# Shaping a minibinder for a sulphohydrolase C-terminal domain

A methionine on a surface loop marks this site, offering a flexible, oily side chain with tyrosines, a proline and a lysine nearby. The target is an N-sulphoglucosamine sulphohydrolase C-terminal domain-containing protein from Protostomia, and the binder is a helical protein of 92 residues. Every structure and binding outcome here comes from computation, not experiment.

Target sequence: MFPEPAIDTRAVFASHTHHEVTMYYPMRAVRTKRYKLIHNLNYKMPFPIDQDFYISPSFQDLLNRTQAKEPLNWYKTLEQYYYRDEWELFDLKKDADELHNLVTVQSYQEVLSDLKKRLFDWQMVTSDPWLCAPGGILEATGRFKKHPQCLPLHNLH

Starting binder: GHHYLRRIIHIILEKGRNNPEYLFALLRHLRRFLESRDPRYVFDILHAVNIVIQLVLSNGNFSSEEKREALRQAEELEERLREFFRELLFRR

In silico complex, binder last:
Amino acid sequence: MFPEPAIDTRAVFASHTHHEVTMYYPMRAVRTKRYKLIHNLNYKMPFPIDQDFYISPSFQDLLNRTQAKEPLNWYKTLEQYYYRDEWELFDLKKDADELHNLVTVQSYQEVLSDLKKRLFDWQMVTSDPWLCAPGGILEATGRFKKHPQCLPLHNLH
Amino acid sequence: GHHYLRRIIHIILEKGRNNPEYLFALLRHLRRFLESRDPRYVFDILHAVNIVIQLVLSNGNFSSEEKREALRQAEELEERLREFFRELLFRR
Repeated sequence: MFPEPAIDTRAVFASHTHHEVTMYYPMRAVRTKRYKLIHNLNYKMPFPIDQDFYISPSFQDLLNRTQAKEPLNWYKTLEQYYYRDEWELFDLKKDADELHNLVTVQSYQEVLSDLKKRLFDWQMVTSDPWLCAPGGILEATGRFKKHPQCLPLHNLH
Repeated sequence: GHHYLRRIIHIILEKGRNNPEYLFALLRHLRRFLESRDPRYVFDILHAVNIVIQLVLSNGNFSSEEKREALRQAEELEERLREFFRELLFRR
């Protein structure tokens, strides 16, 4: 990677907003002209489902087809819909519909690293309480007062 | 049923904004409901765990150890919910 020419300095950031109390799924995203990076900050939790949608004939058809291992007329499986990766990276030039997560693709690791840093810096500037999620907590007291750090939830002392 | 659990969640979360003992009590109740394996509660438990995590992460009145313990307990519930919901979807 050489000077930020690989990443447009103009970026749009997005934060999760509540539509309803039961539809909470914290996400943070950064998008440049070509790339979109999503951090699913609580990805261990299944993606929420509206109970009215769950009982609907349309959802029940998807569920029955999934359990019977039949093809779906939908761009995602139910497993992909509810169990998302922690990080999702898309190349919007090659994949405008965001169908192919590139997070494990070796040639995209420099883009991934750059976008992760930009997203983290934005979360720092906005005082995002989810800054150290998942698996960590921001320590900002005692010896960390001058240099707050994300420390893991486990293995403390 | 689930209307009762939802009302209890709201009451405990209101009181737990500045008193972590209410959050720990809520987490214990959610564990018991999840252990019953009654799918009627799954959505309310998902909701409550998310709110507990958000309150803990954003609340400056809890000690570091209180925050860590609440998040560890919430993480355990998340892993159980993840598996239970997978069983509901895929009958595994």

The binder meets the target mainly through its third and fourth helices. Each candidate is built from the best design so far and compared with it.

## Q54→D

What happens when binder Q54, on helix 3, becomes a shorter, acidic aspartate?

Result: The modelled interaction gets stronger. Glutamine lies against target Y24 and hydrogen-bonds to it. Aspartate keeps both contacts and adds a hydrogen bond to target W130, plausibly because its carboxylate can accept bonds from both the tyrosine hydroxyl and the tryptophan NH. Elsewhere, binder N50 reaches target M45, while binder E79 loses its salt bridge to target K44. The swap is kept.

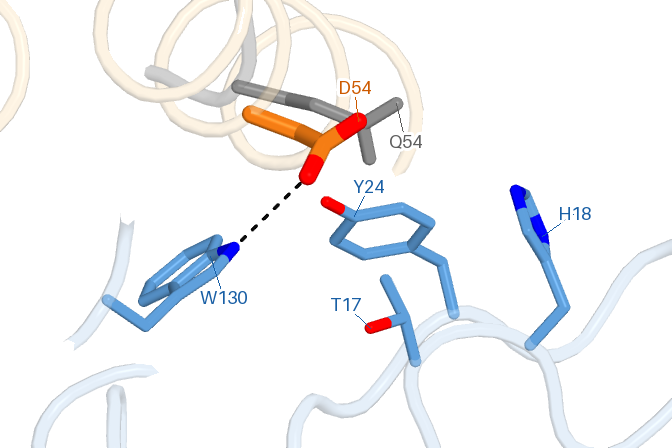
Q54→D with target T17, H18, Y24 and W130, showing the old side chain in gray, the new in orange and the target's residues in blue. Only one of the repeated predictions is pictured each time, with dashes for its possible hydrogen bonds; the text counts only contacts that most of the models share.

## R86→L

How does leucine fare in place of binder R86, on helix 4?

Result: This candidate outperforms in silico. Arginine forms a salt bridge with target E79 and rests against target Y83, with a backbone hydrogen bond there too. Leucine simply nestles against both residues. Binder R82 takes over the bridge to target E79, and binder E79 regains target K44, though binder F43 loses its contacts. A compact nonpolar group may cover this spot well while leaving the charge pairing to a neighbour. L86 is carried forward.

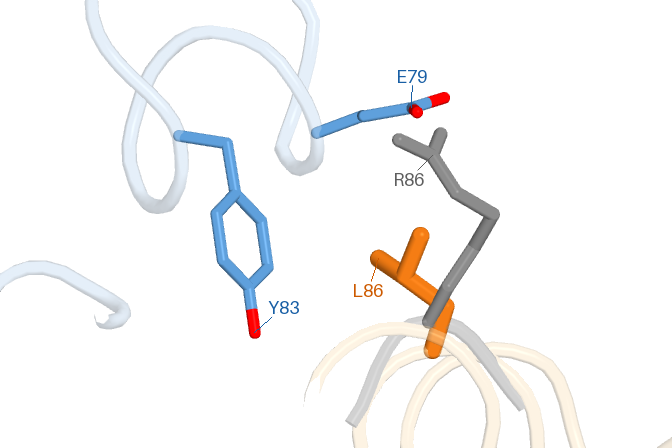
R86→L beside target E79 and Y83.

## H10→E

Does it matter if binder H10, on helix 1, becomes glutamate?

Result: The modelled interaction is essentially unchanged. Neither side chain makes lasting contact with the target, which probably explains the indifference. Binder R68 loses touch with target L156 at no evident cost. H10 stays.

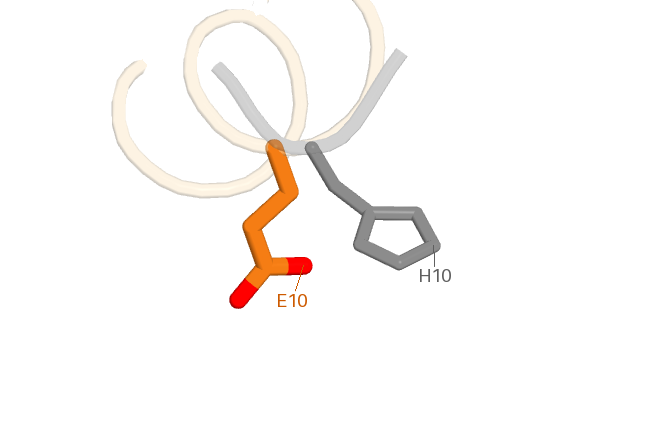
H10→E, with no target residue near enough to draw.

## R68→M and F85→Q

What if helix 4 trades an arginine for methionine and a phenylalanine for glutamine?

Result: By the model, this candidate is far less likely to bind. No reliable bound arrangement emerges. Binder R68 had lain along target I137, E139, L153 and L156, pairing its charge with E139, while binder F85 sat among target P46, Y82 and Y83. Methionine cannot form that salt bridge, and glutamine puts a polar amide where a ring was. Either could be responsible, and neither is kept.

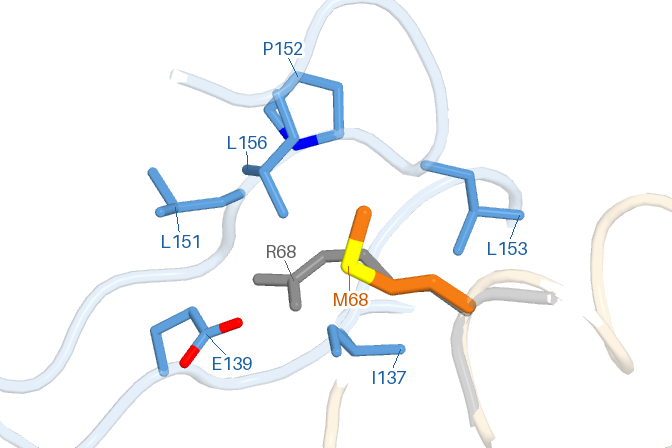
R68→M laid onto the earlier design's pose, with target I137, E139, L151, P152, L153 and L156.

## L46→M and N50→Q

What do two longer side chains of similar chemistry do on helix 3?

Result: The score puts the two designs about level. Binder M46 keeps leucine's contacts with target M45 and P46 and also reaches target M23. Binder Q50, like asparagine, leans on target Y24 and hydrogen-bonds to target N42. Preserving a nonpolar group and an amide seems to preserve their roles, but the extra reach earns nothing clear. The best design so far stands.

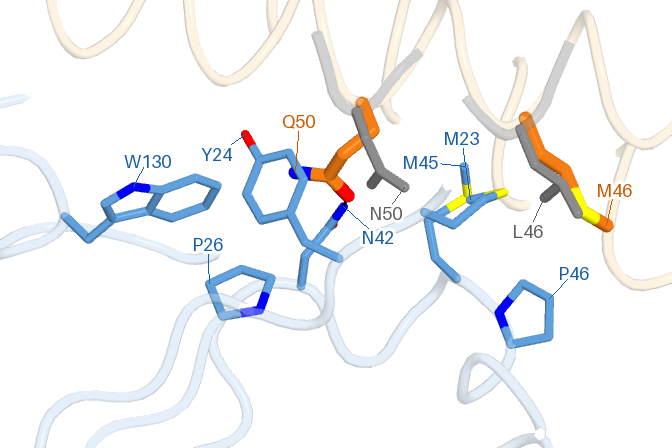
L46→M and N50→Q among target M23, Y24, P26, N42, M45, P46 and W130.

## N50→H and L81→V

How does the binder respond to histidine at 50 together with valine at 81, on helix 4?

Result: The candidate badly underperforms in silico, and the model cannot place it with confidence. Binder N50 had engaged target Y24 and N42, and binder L81 had touched target M45. A rigid imidazole may not fit where an amide does, and valine has less reach than leucine, but this pair cannot separate the two effects. Both are dropped.

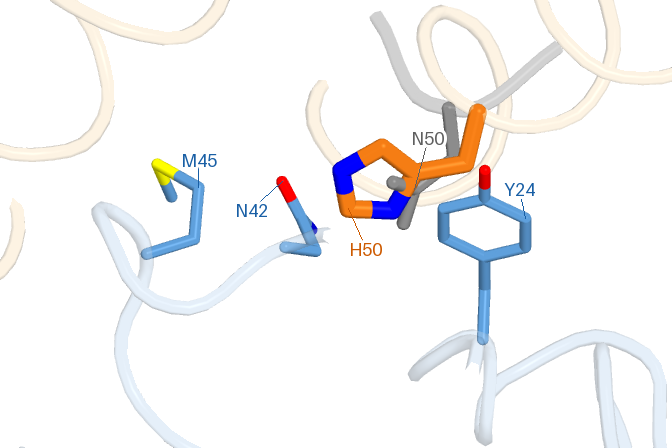
N50→H near target Y24, N42 and M45.

## L89→R

What follows from putting arginine at binder position 89, late in helix 4?

Result: The modelled interaction gets much weaker. Leucine rests against target L63 and Y82, with a backbone hydrogen bond to target Q67. Arginine instead forms a salt bridge with target E79, and the whole binder shifts. Helix 3 picks up target H18, V21 and T22, but binder V49 leaves target M45, I53 leaves target W130, and D54 loses its bond to target Y24. The new charge pair apparently cannot make up for the lost nonpolar fit. L89 stays.

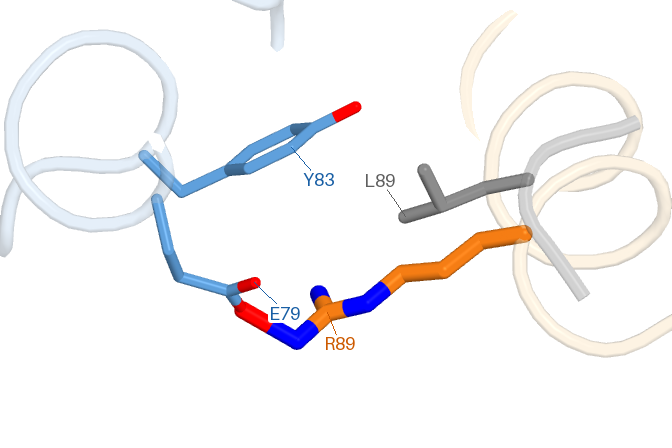
L89→R with target E79 and Y83, the old binder laid onto the new pose.

## L86→Y

How does an aromatic ring compare with leucine at binder position 86?

Result: Tyrosine is inferior by the score. It still contacts target E79 and Y83, and restores the backbone hydrogen bond to Y83. However, binder R82 gives up its bridge to target E79 and bonds to the backbone of target Y43 and K44, while binder E75 and E78 no longer lie against K44. With either arginine or tyrosine at 86, the R82 bridge is absent, suggesting that the smaller leucine suits its neighbours better. L86 remains.

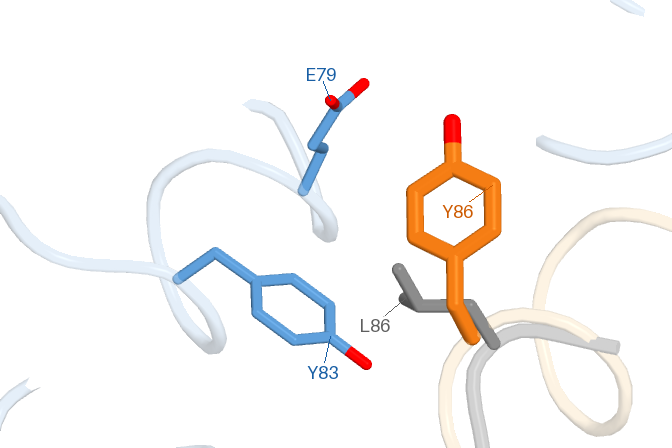
L86→Y beside target E79 and Y83.

## R72→Y and R91→L

What if binder R72, on helix 4, and R91, in the tail, both lose their charge?

Result: The model rates binding as less likely. R72 lies along target L153 and H154 and hydrogen-bonds to the L153 backbone, whereas tyrosine only grazes L153. R91 rests against target Q67, which leucine hardly reaches. Long, flexible side chains may suit these edges, although the loss cannot be assigned to one swap. Both arginines stay.

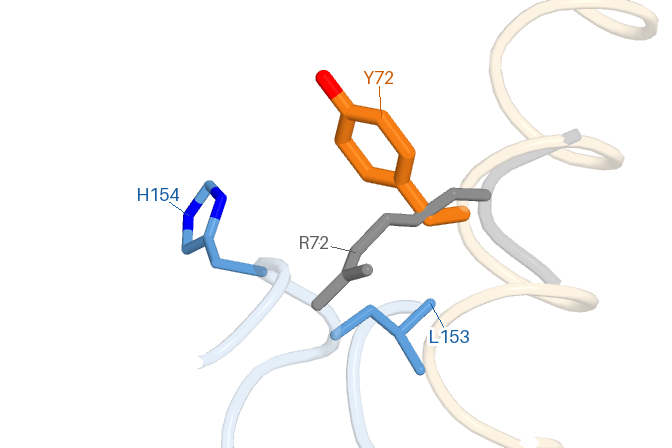
R72→Y next to target L153 and H154.

## F43→E and I51→S

What comes of replacing two hydrophobic residues on helix 3 with polar ones?

Result: This candidate is superior by the score. Neither position holds a steady contact with the target, before or after. Nearby, binder N50 gains target M45, I53 moves from target W130 to Y24, and S58 meets W130. Binder D54 loses its hydrogen bond to target Y24, and binder E75 stops lying against target K44. Helix 3 may settle slightly differently, but the contacts do not clearly explain the gain. Both swaps enter the best design so far.

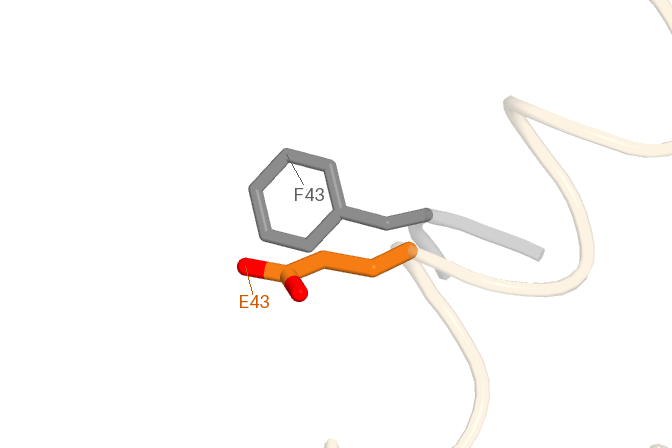
F43→E, with no target residue within drawing range.

## D44→H and F85→M

What is the effect of histidine at binder position 44, on helix 3, combined with methionine at 85?

Result: Predicted binding weakens sharply. Position 44 stays clear of the interface either way. Binder F85 touches target P46, Y82 and Y83, but methionine retains only P46. Binder V49 and N50 also lose target M45, and I53 loses target Y24. The missing ring is the likelier cause, though D44→H is not ruled out here. Neither swap is adopted.

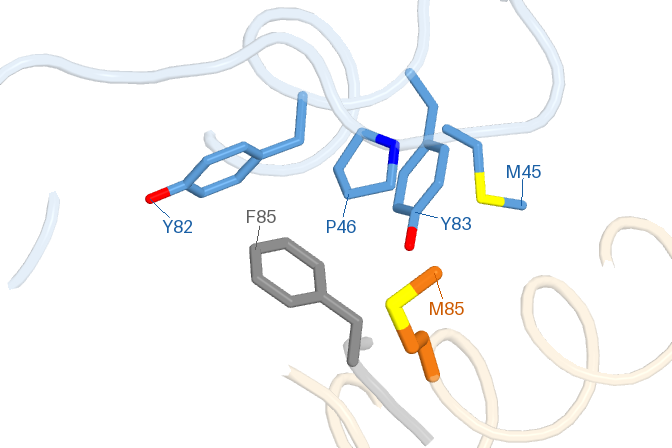
F85→M with target M45, P46, Y82 and Y83.

## E78→V and L89→S

How does helix 4 fare with the smaller valine and serine at these positions?

Result: The design is far inferior by the score. Binder V78 touches target K44 and M45 much as glutamate does, though without its charge. Binder S89 merely brushes target L78, losing leucine's contact with target Y82 and the backbone bond to target Q67. Together with L89→R, this suggests that position 89 needs nonpolar bulk, although valine may share the blame. The pair is discarded.

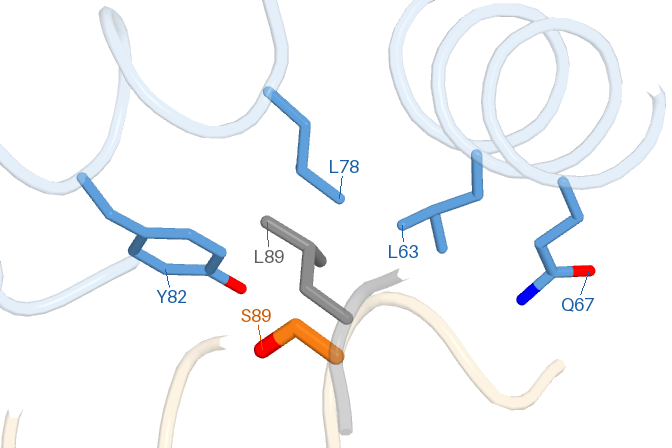
L89→S among target L63, Q67, L78 and Y82.

## R68→K and L81→V

What happens when lysine at binder position 68 accompanies valine at 81?

Result: In silico, the candidate performs about the same. Lysine keeps arginine's contacts with target I137 and L153 but lacks its hydrogen bond to the target P152 backbone. Valine still reaches target M45. Since L81→V is tolerated here, histidine becomes the likelier culprit in the earlier N50→H pairing. The best design so far is unchanged.

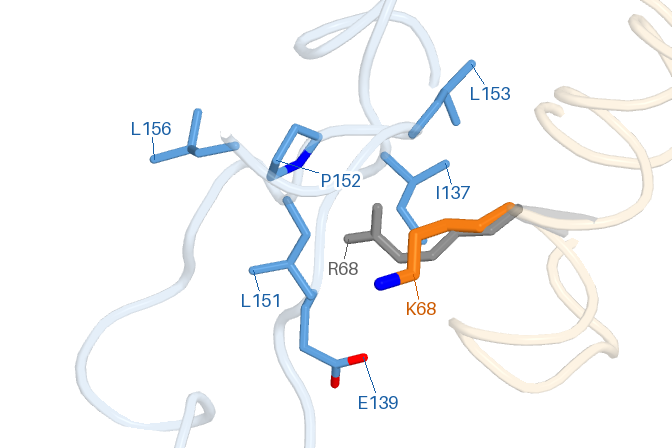
R68→K with target I137, E139, L151, P152, L153 and L156.

## E75→K and R82→D

What does reversing two charges on helix 4 do?

Result: Binding becomes far less likely, by the model, which finds no dependable placement. Binder E75 had paired with target K44 and hydrogen-bonded to target H154. Binder R82 had paired with target E79 and rested on target Y83. Each reversal would bring like charges together, so repulsion is a reasonable explanation, though their separate costs are unknown. The original charges stay.

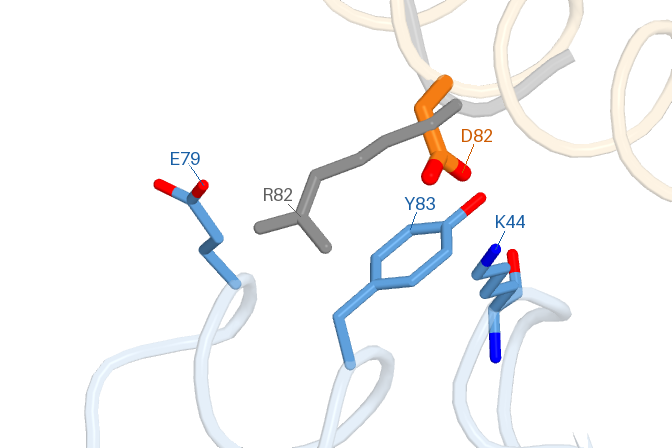
R82→D laid onto the earlier design's pose, with target K44, E79 and Y83.

## F85→M

How does methionine at binder position 85 behave on its own?

Result: It underperforms in silico by a wide margin. Again it touches target P46 but misses Y82 and Y83, and binder V49 and N50 lose target M45. This swap is therefore enough to cause a large drop without D44→H. A broad, flat ring appears to span the proline and tyrosines in a way that a slender chain cannot. F85 is retained.

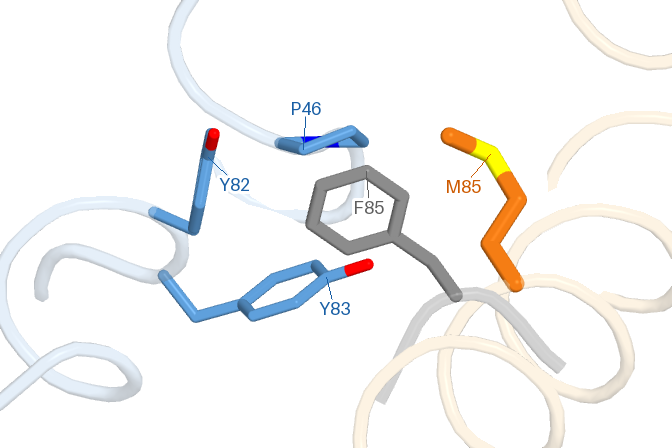
F85→M beside target P46, Y82 and Y83.

## The resulting design

The best design overall carries Q54→D, R86→L, F43→E and I51→S. It is far superior to the start by the score, and its interface is predicted with confidence.

Final binder: GHHYLRRIIHIILEKGRNNPEYLFALLRHLRRFLESRDPRYVEDILHAVNSVIDLVLSNGNFSSEEKREALRQAEELEERLREFFLELLFRR

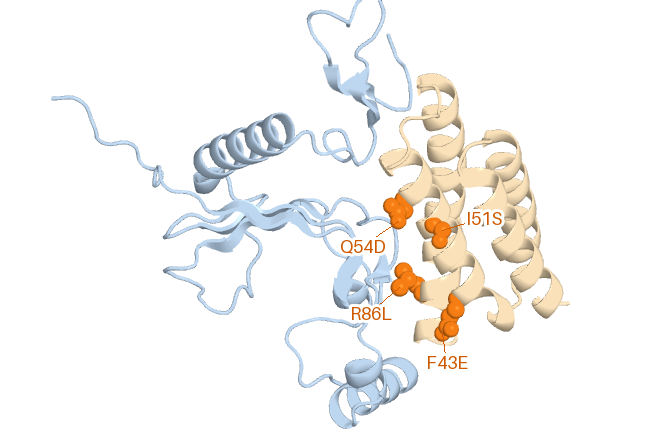
The whole final complex, with the target in pale blue, the binder in pale orange and side chains that differ from the start as orange spheres.

## What this target wants

The predictions favor a nonpolar core on helix 4: binder F85 across target P46, Y82 and Y83, L86 against target E79 and Y83, and L89 against target L78 and Y82. Binder L46, V49 and L81 gather around target M45, and similar nonpolar residues appear acceptable at 46 and 81.

Around that core, the model favors an amide at binder position 50 for target N42, and aspartate at 54, whose hydrogen bond goes to target H18 in the final complex. Paired swaps suggest keeping binder E75 opposite target K44, R82 opposite target E79, and long basic side chains at 68 and 72 along target L153. Polar residues at binder positions 43 and 51 are favored as a pair, without direct contact.

The predictions argue against losing the ring at 85, putting a charged or small polar residue at 89, placing tyrosine at 86, reversing the paired charges and, less certainly, using histidine at 50. A new salt bridge or hydrogen bond is no guarantee of stronger predicted binding if neighbouring contacts are lost to make it.